Scientist: The target is a glyoxalase from bacteria, and the sequence shown may be only one domain of it. The binder is a 125-residue nanobody. Residue numbers run sequentially along each chain, not in an antibody scheme.

Target: MSIIGMNHAVLYVRDARVHKDFYSRVLGFTTNIEDSNGQFVFMRAPNSSNHHDVAFFSVGGHASPSTAGRQSVGLYHIAWEVETLAELEETKKTLEREGCLVGASDHGVNKSLYAVDPDGIEFEVMWLTPEKFWGDSETSAVIEPLDLEGEIEKFGRDLKGGS

Starting binder: EVQLVESGGGLVQPGGSLRLSCAASGFDAGTHLMAWFRQAPGKEREGVSGIRIRIRQIYYADSVKGRFTISSDNAKNTVYLQMNSLRPEDTAVYYCARADARRIYELGPSDVDYWGKGTLVTVSS

Here is the predicted structure of the unmutated complex.
Amino acid sequence: MSIIGMNHAVLYVRDARVHKDFYSRVLGFTTNIEDSNGQFVFMRAPNSSNHHDVAFFSVGGHASPSTAGRQSVGLYHIAWEVETLAELEETKKTLEREGCLVGASDHGVNKSLYAVDPDGIEFEVMWLTPEKFWGDSETSAVIEPLDLEGEIEKFGRDLKGGS
Amino acid sequence: EVQLVESGGGLVQPGGSLRLSCAASGFDAGTHLMAWFRQAPGKEREGVSGIRIRIRQIYYADSVKGRFTISSDNAKNTVYLQMNSLRPEDTAVYYCARADARRIYELGPSDVDYWGKGTLVTVSS
Repeated sequence: MSIIGMNHAVLYVRDARVHKDFYSRVLGFTTNIEDSNGQFVFMRAPNSSNHHDVAFFSVGGHASPSTAGRQSVGLYHIAWEVETLAELEETKKTLEREGCLVGASDHGVNKSLYAVDPDGIEFEVMWLTPEKFWGDSETSAVIEPLDLEGEIEKFGRDLKGGS
Repeated sequence: EVQLVESGGGLVQPGGSLRLSCAASGFDAGTHLMAWFRQAPGKEREGVSGIRIRIRQIYYADSVKGRFTISSDNAKNTVYLQMNSLRPEDTAVYYCARADARRIYELGPSDVDYWGKGTLVTVSS
């Protein structure tokens, strides 16, 4: 048996077309499949070779909000990856302008931004630190404030993550 | 400088309506979590409603759902609270706030970085 990675996520949302607009405008995703009546949308990340990385299925405007993490189990967040710290910086600016950035953390092995979508479901956008720099962070839970300018000075704007 | 100026408070009979306005200056309200809080005499401030304007995320406290509507006018950098079917227990000073909270439904006073001066709403015959 050989699972090679996570392939995609599927979300129940109030309105799939609202999430189509959000993901395309904010994260640059493109639409692969869209139901003509707005029941579902399948989308691909900007540089993905996957058929779809995320899909949204509408459950209606009266659907209860997610309370995952308070008194309920559920999905915490989905993480998306960018190639460079320059792209992470641009993503941070976009999330700030959209008013949906809610956190930023340095985990050592990755540098992360946290945001919420139109239904309040959290997602992460991160740059994976190249493995040769992980050191003790590979086996430790690290949560530090993100100094993005400092990380850019340390690694450079264009260093590809994971390499 | 960040400023939040509320208006629209007053005396109203039970069952009546009021519309509160919060004019924001010194920042773009569309890039932040904006909220209404209220404080009744002898009580702590409590969250009433919140909005992340650009992503259209809206929250209402259970006590006001169906009666209050939060909205915005981005051209005027202004947030509104339309209060209908007012009850005596809605009597409070209402504050506009700019908040920094991860979850809009967990919004509390400790999440607020800027408060308005407040506007008094009195619901009484």

How does the starting design sit on the target?

Colleague: All three CDRs touch it. In CDR1, T31 packs against the target's R97. In CDR2, R52 lies on V116, I55 nestles among F22, C100 and V116, and the R54 side chain hydrogen-bonds to the backbone of R97 while resting on E98. In CDR3, R102 forms a salt bridge with E122 and packs on V102 and Y114, Y105 leans on R70, and E106 pairs with R70 through opposite charges. So the site mixes charged residues with small greasy patches. Keep in mind that these structures, and every outcome we discuss, come from a structure prediction model; no assay has measured any of it.

Scientist: Take the starting design as the parent, then. The first variant joins a CDR1 substitution to a CDR3 one, T31S/G108Y. Is it harmful or helpful to the complex with the target?

Colleague: Harmful, by the prediction, so the parent stays. The contacts don't say why. S31 still packs on the target's R97 and its side chain gains a hydrogen bond to that residue's backbone. Position 108 has no steady target contact as glycine or as tyrosine. With two substitutions made together, neither can be blamed on this evidence.

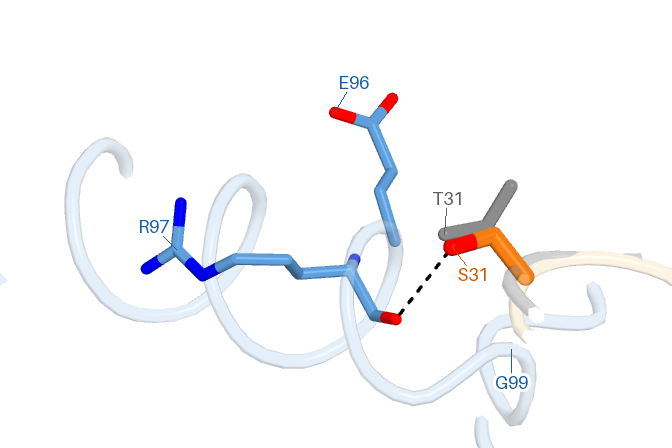
Close-up of T31S, old side chain in gray and new one in orange, with the target's E96, R97 and G99 in blue. Only one of the repeated predictions is pictured each time, with dashes for its possible hydrogen bonds; the text goes by what most predictions agree on, which may be fewer bonds.

Scientist: Next is R103N, in CDR3 of the same parent. Is predicted binding to the target preserved?

Colleague: Yes, essentially preserved, though with no gain, so the parent is unchanged. R103 only grazes the target's A68, G69 and Y76, and N103 only grazes R70. Swapping a long charged side chain for a short neutral one probably matters little where so little contact is made.

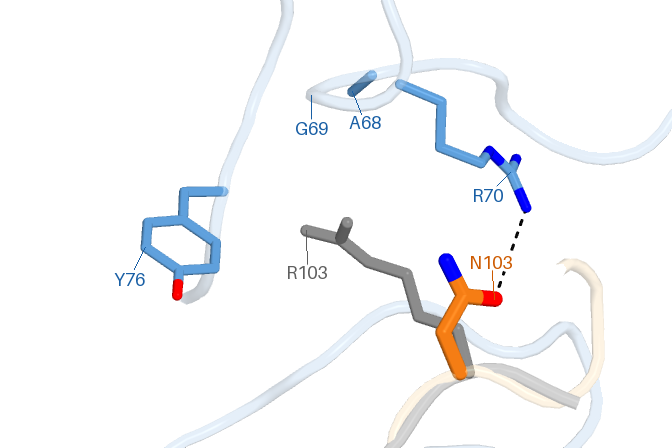
Close-up of R103N with the target's A68, G69, R70 and Y76.

Scientist: Now R52L, in CDR2. If it were adopted, would it be worth keeping for binding purposes?

Colleague: No, predicted binding declines steeply with it, and the parent stands. R52 packs on the target's V116. With L52 the model no longer settles on a trustworthy placement for the binder, so there are no new contacts to read. Leucine is greasy enough to suit a valine, so the likelier loss is arginine's charge and length, but the single listed contact doesn't explain so large a drop.

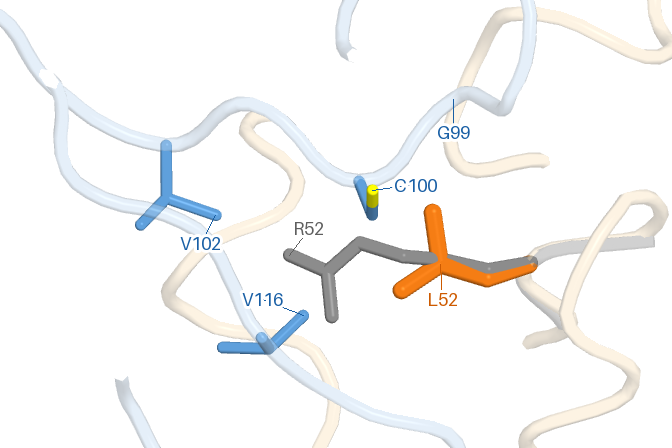
Close-up of R52L, the variant laid onto the parent's pose, with the target's G99, C100, V102 and V116.

Scientist: H32E moves us back to CDR1. Is that a favourable change for binding the target?

Colleague: No, it is strongly unfavourable in the prediction, and the parent is kept. H32 makes only a glancing contact with the target's G99, and the E32 variant has no reliable pose. That small contact can't account for the size of the loss. One possible factor is the new negative charge, since E96 and E98 of the target lie nearby in its sequence.

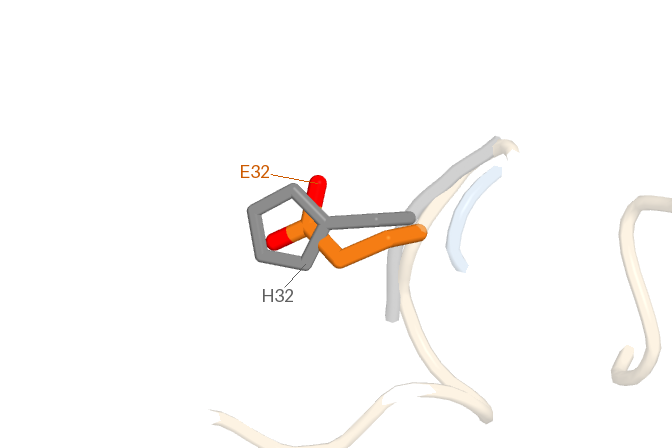
Close-up of H32E, the variant laid onto the parent's pose, with no target residue close enough to be drawn.

Scientist: The next variant pairs two CDR3 substitutions, R102K/Y105W. Harmful or helpful to the complex?

Colleague: Helpful: it is predicted to bind better, and it becomes the new parent. K102 keeps the salt bridge with the target's E122 and the packing on V102, but gives up Y114. W105 leaves R70 and packs on P65 and G120 instead. Contacts also appear in CDR2, where the R52 side chain hydrogen-bonds to the backbone of G99, the backbone of R54 hydrogen-bonds to R25, and R56 forms a salt bridge with D21. Tryptophan's larger aromatic surface may help, but the pair was changed together, so the credit can't be divided.

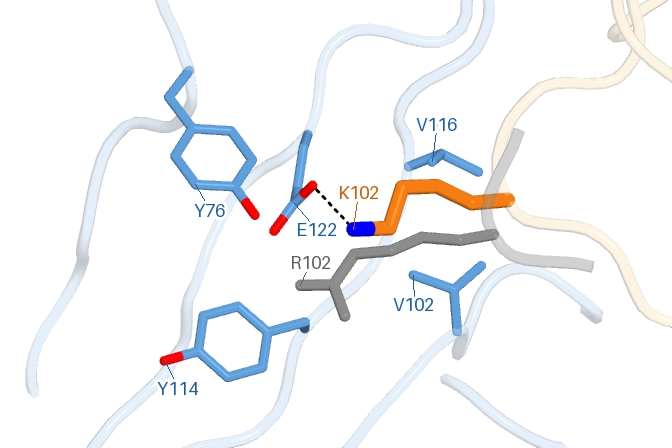
Close-up of R102K with the target's Y76, V102, Y114, V116 and E122.

Scientist: On that new parent, T31S comes alone. Is binding to the target preserved in this variant?

Colleague: Preserved and improved, according to the prediction, so S31 is carried forward too. T31 packs on the target's R97. S31 keeps that packing and its side chain adds a hydrogen bond to the R97 backbone. Serine is smaller than threonine but keeps the hydroxyl, which may let it fit closer. This also casts some suspicion on G108Y in the earlier pair, though the parent was different then.

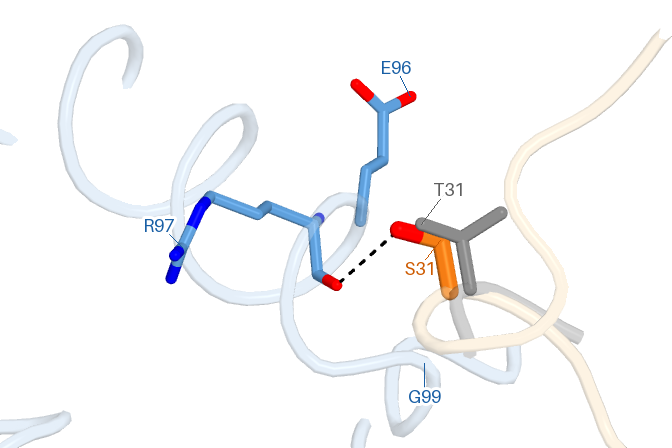
Close-up of T31S with the target's E96, R97 and G99.

Scientist: So the parent now carries T31S, R102K and Y105W. Back in CDR2, would I55V/R56K be worth keeping for binding purposes?

Colleague: No, predicted binding drops heavily, and the parent stays. I55 now packs on the target's F22, E98 and C100, while R56 packs on V18 and pairs with D21. The variant gives no dependable pose. Both substitutions look mild: valine is still greasy but smaller, and lysine still positive. The model tolerates the pair poorly, and which one does the damage is unresolved.

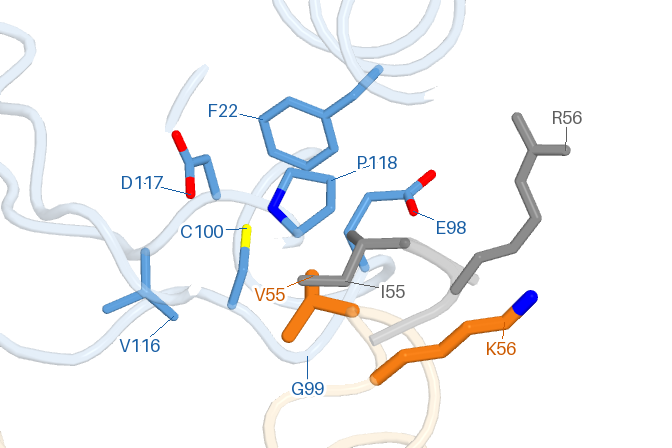
Close-up of I55V and R56K with the target's F22, E98, G99, C100, V116, D117 and P118.

Scientist: R56Y changes one of those positions by itself. Is it favourable for binding the target?

Colleague: Unfavourable, and by a wide margin in the prediction; the parent is retained. Tyrosine can't replace the salt bridge R56 makes with the target's D21, because it lacks the positive charge. The binder is now modelled in a different pose, with Y56 against I143, E144 and P145, away from V18 and D21. That points to arginine's charge as part of what holds the original placement.

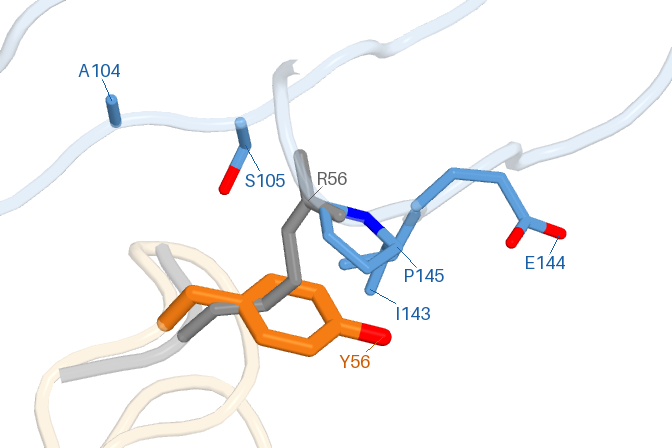
Close-up of R56Y, the old binder laid onto the new pose, with the target's A104, S105, I143, E144 and P145.

Scientist: R54I is next, also in CDR2. Harmful or helpful?

Colleague: Harmful, with a large predicted loss, so the parent holds. The R54 side chain hydrogen-bonds to the backbone of the target's R97 and packs on R97 and E98, while its own backbone hydrogen-bonds to R25. With I54 the model offers no convincing placement. Isoleucine's side chain can't form hydrogen bonds, which probably contributes.

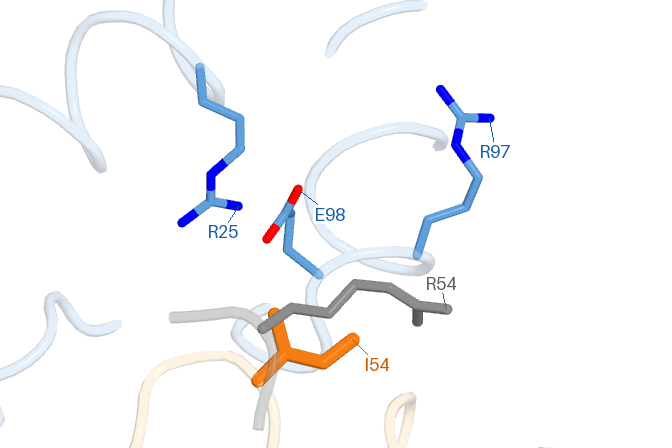
Close-up of R54I with the target's R25, R97 and E98.

Scientist: Then R52S/I55R, two CDR2 positions at once. Is binding preserved?

Colleague: No, it is greatly reduced in the prediction, and the parent remains. In the parent, the R52 side chain hydrogen-bonds to the backbone of the target's G99 and packs on V116, while I55 sits against F22, E98 and C100. The variant's pose can't be trusted. A charged arginine probably suits the greasy surroundings of I55 badly, but serine at 52 changed alongside it, so the blame is shared.

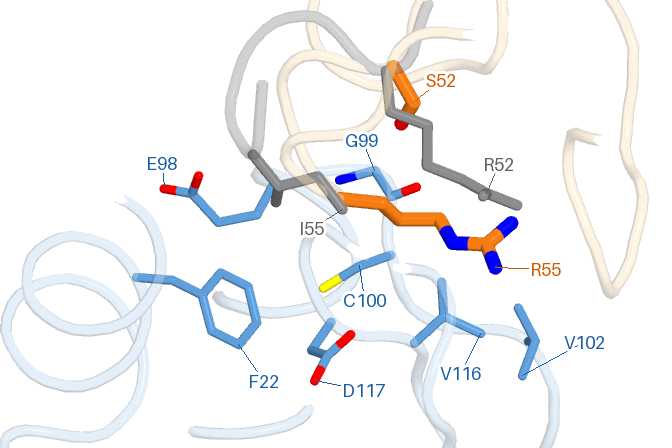
Close-up of I55R and R52S, the variant laid onto the parent's pose, with the target's F22, E98, G99, C100, V102, V116 and D117.

Scientist: The same two positions change again in R52F/I55L. Would that be worth keeping?

Colleague: No, predicted binding again falls far below the parent, which stays. Phenylalanine is large and greasy but can't replace R52's side-chain hydrogen bond to the target's G99 backbone. Leucine is about as greasy as the isoleucine that meets F22, E98 and C100, yet the model finds no firm pose. The loss at 52 is the simpler suspect, though the pair can't prove it.

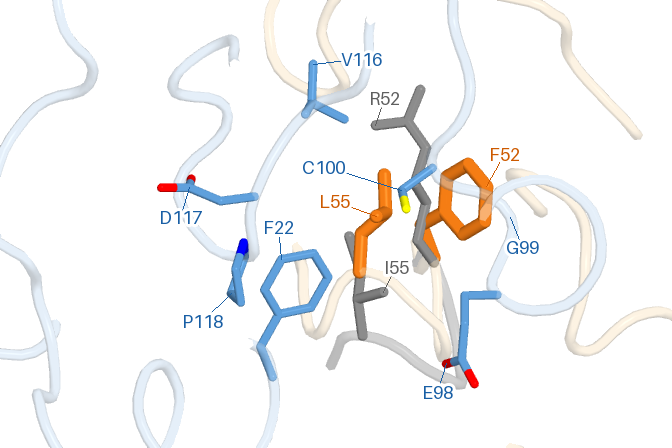
Close-up of I55L and R52F, the variant laid onto the parent's pose, with the target's F22, E98, G99, C100, V116, D117 and P118.

Scientist: R52T leaves I55 alone. Is it a favourable change?

Colleague: No, it is predicted to be very unfavourable, and the parent is unchanged. This one isolates position 52. Threonine is polar, but much shorter than arginine and uncharged, so it probably can't cover both the backbone of the target's G99 and the side chain of V116. No confident arrangement emerges.

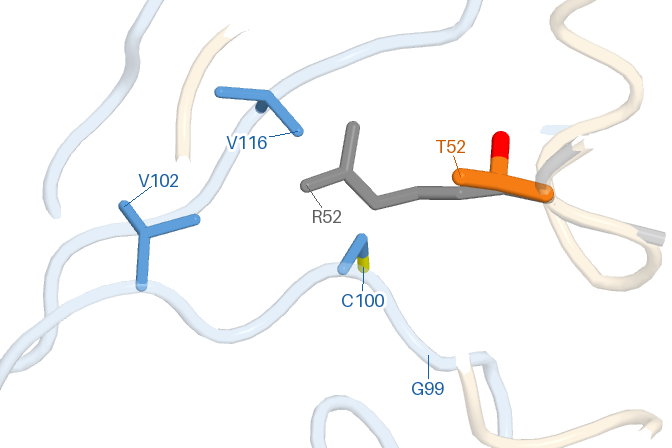
Close-up of R52T, the variant laid onto the parent's pose, with the target's G99, C100, V102 and V116.

Scientist: R54I returns with a CDR3 partner, as R54I/E106D. Harmful or helpful to the complex?

Colleague: Harmful, and severely so in the prediction; the parent stays. E106 forms a salt bridge with the target's R70, and aspartate has the same charge on a shorter side chain. The variant has no reliable pose, but R54I alone already produced that result, so this pair tells us almost nothing about E106D.

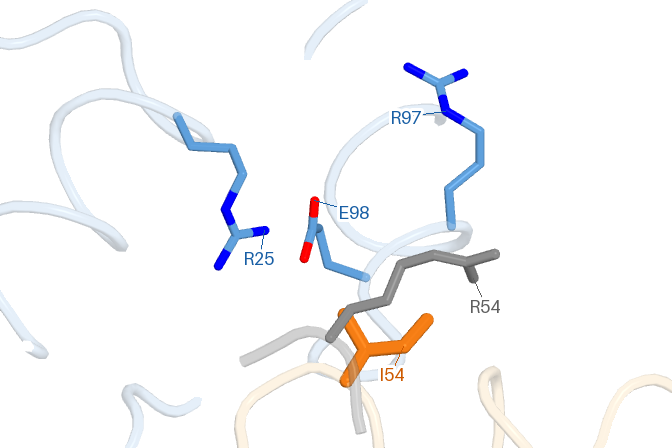
Close-up of R54I with the target's R25, R97 and E98.

Scientist: R54K keeps a positive charge at 54. Is binding preserved in that variant?

Colleague: No, it is sharply reduced by the prediction, so R54 stays in the parent. Lysine is also long and positive, yet the model doesn't place the binder with any assurance. Charge alone therefore seems insufficient beside the target's R97 and E98. Arginine's broader hydrogen-bonding group may be what counts.

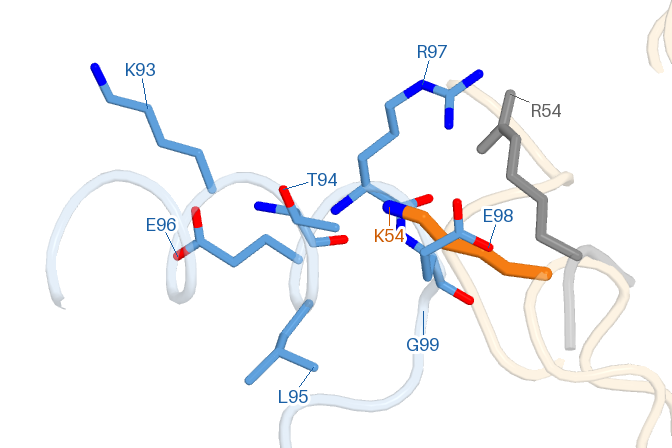
Close-up of R54K, the variant laid onto the parent's pose, with the target's K93, T94, L95, E96, R97, E98 and G99.

Scientist: In CDR3, would K102P be worth keeping for binding purposes?

Colleague: No, predicted binding declines by a large amount, and the parent keeps K102. P102 still packs on the target's V102, but the salt bridge with E122 is gone. Proline has no charge to offer, so the lost pairing is a likely reason.

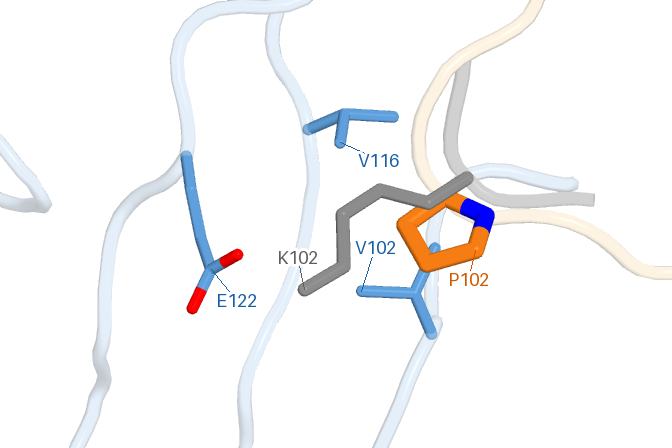
Close-up of K102P with the target's V102, V116 and E122.

Scientist: W105F, also in CDR3, keeps an aromatic ring. Favourable for binding?

Colleague: Unfavourable in the prediction, though less drastically than K102P, and W105 stays in the parent. F105 still packs on the target's P65 but loses G120. Phenylalanine is the smaller aromatic, so it probably covers less of the surface.

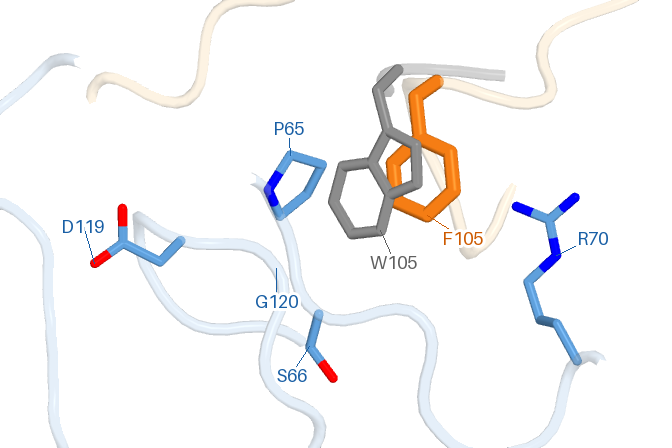
Close-up of W105F with the target's P65, S66, R70, D119 and G120.

Scientist: R54Q puts a neutral polar side chain at 54. Harmful or helpful?

Colleague: Harmful, with another large predicted loss; the parent is kept. Glutamine can form hydrogen bonds, but it is shorter than arginine and uncharged. It evidently doesn't stand in for R54 at the target's R97 and E98, since the model again lacks a credible pose.

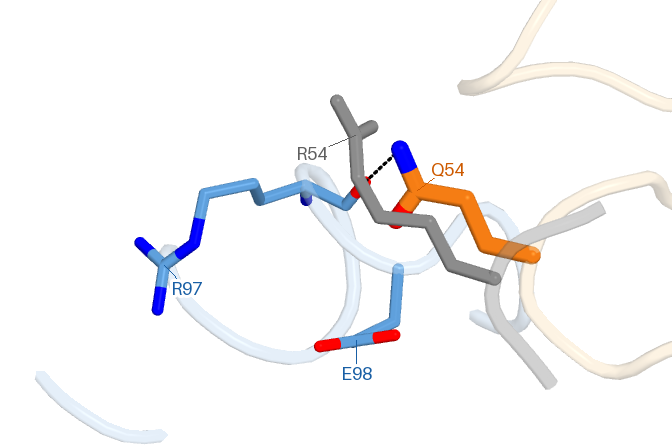
Close-up of R54Q with the target's R97 and E98.

Scientist: And E106P, in CDR3. Is binding preserved?

Colleague: No, it is predicted to be much reduced, and the parent keeps E106. Proline has no negative charge to pair with the target's R70, so that salt bridge can't form. The variant's placement is too uncertain to show anything more.

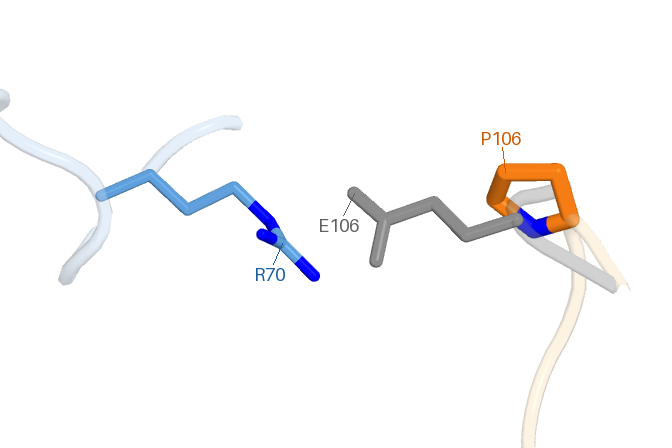
Close-up of E106P, the variant laid onto the parent's pose, with the target's R70.

Scientist: Which design comes out best overall?

Colleague: The parent we have been holding, which is the starting design with T31S, R102K and Y105W. It is predicted to be far better than the start, although confidence in its modelled interface is only moderate.

Best design: EVQLVESGGGLVQPGGSLRLSCAASGFDAGSHLMAWFRQAPGKEREGVSGIRIRIRQIYYADSVKGRFTISSDNAKNTVYLQMNSLRPEDTAVYYCARADAKRIWELGPSDVDYWGKGTLVTVSS

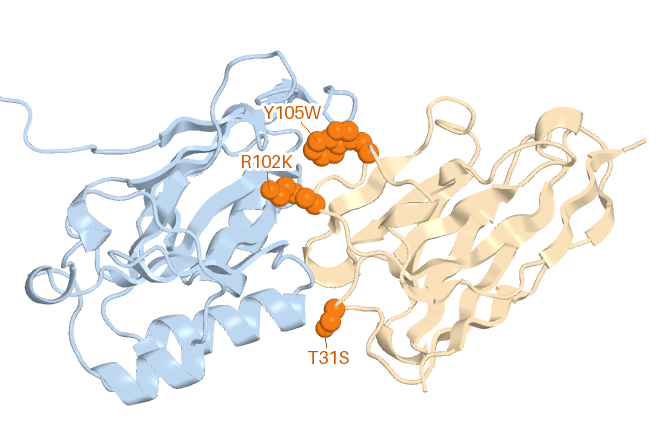
The whole final complex, target in pale blue and binder in pale orange, with the side chains that differ from the start as orange spheres.

Scientist: What does this target want from a binder, then?

Colleague: The predictions favor keeping arginine at 52 and 54. At 52, leucine and threonine each fail alone, and serine and phenylalanine fail in pairs with changes at 55. At 54, isoleucine, lysine and glutamine all fail, so neither charge nor polarity alone is enough beside the target's R97 and E98. Arginine also looks right at 56, facing D21: tyrosine fails there, while lysine was tried only together with I55V. Isoleucine is the safe choice at 55, near F22 and C100, but every change there came with another, so its own weight is uncertain.

In CDR3, they favor a positive side chain at 102 for E122, a negative one at 106 for R70, and a broad aromatic at 105, where tryptophan beats phenylalanine over P65 and G120. Proline is best avoided at 102 and 106. In CDR1, small serine suits 31, by the backbone of R97, and glutamate should be kept out of 32. Position 103 looks more forgiving: asparagine made little difference in the starting design. In the final model R103 packs on R70 despite their like charges, so it is a reasonable place to explore further.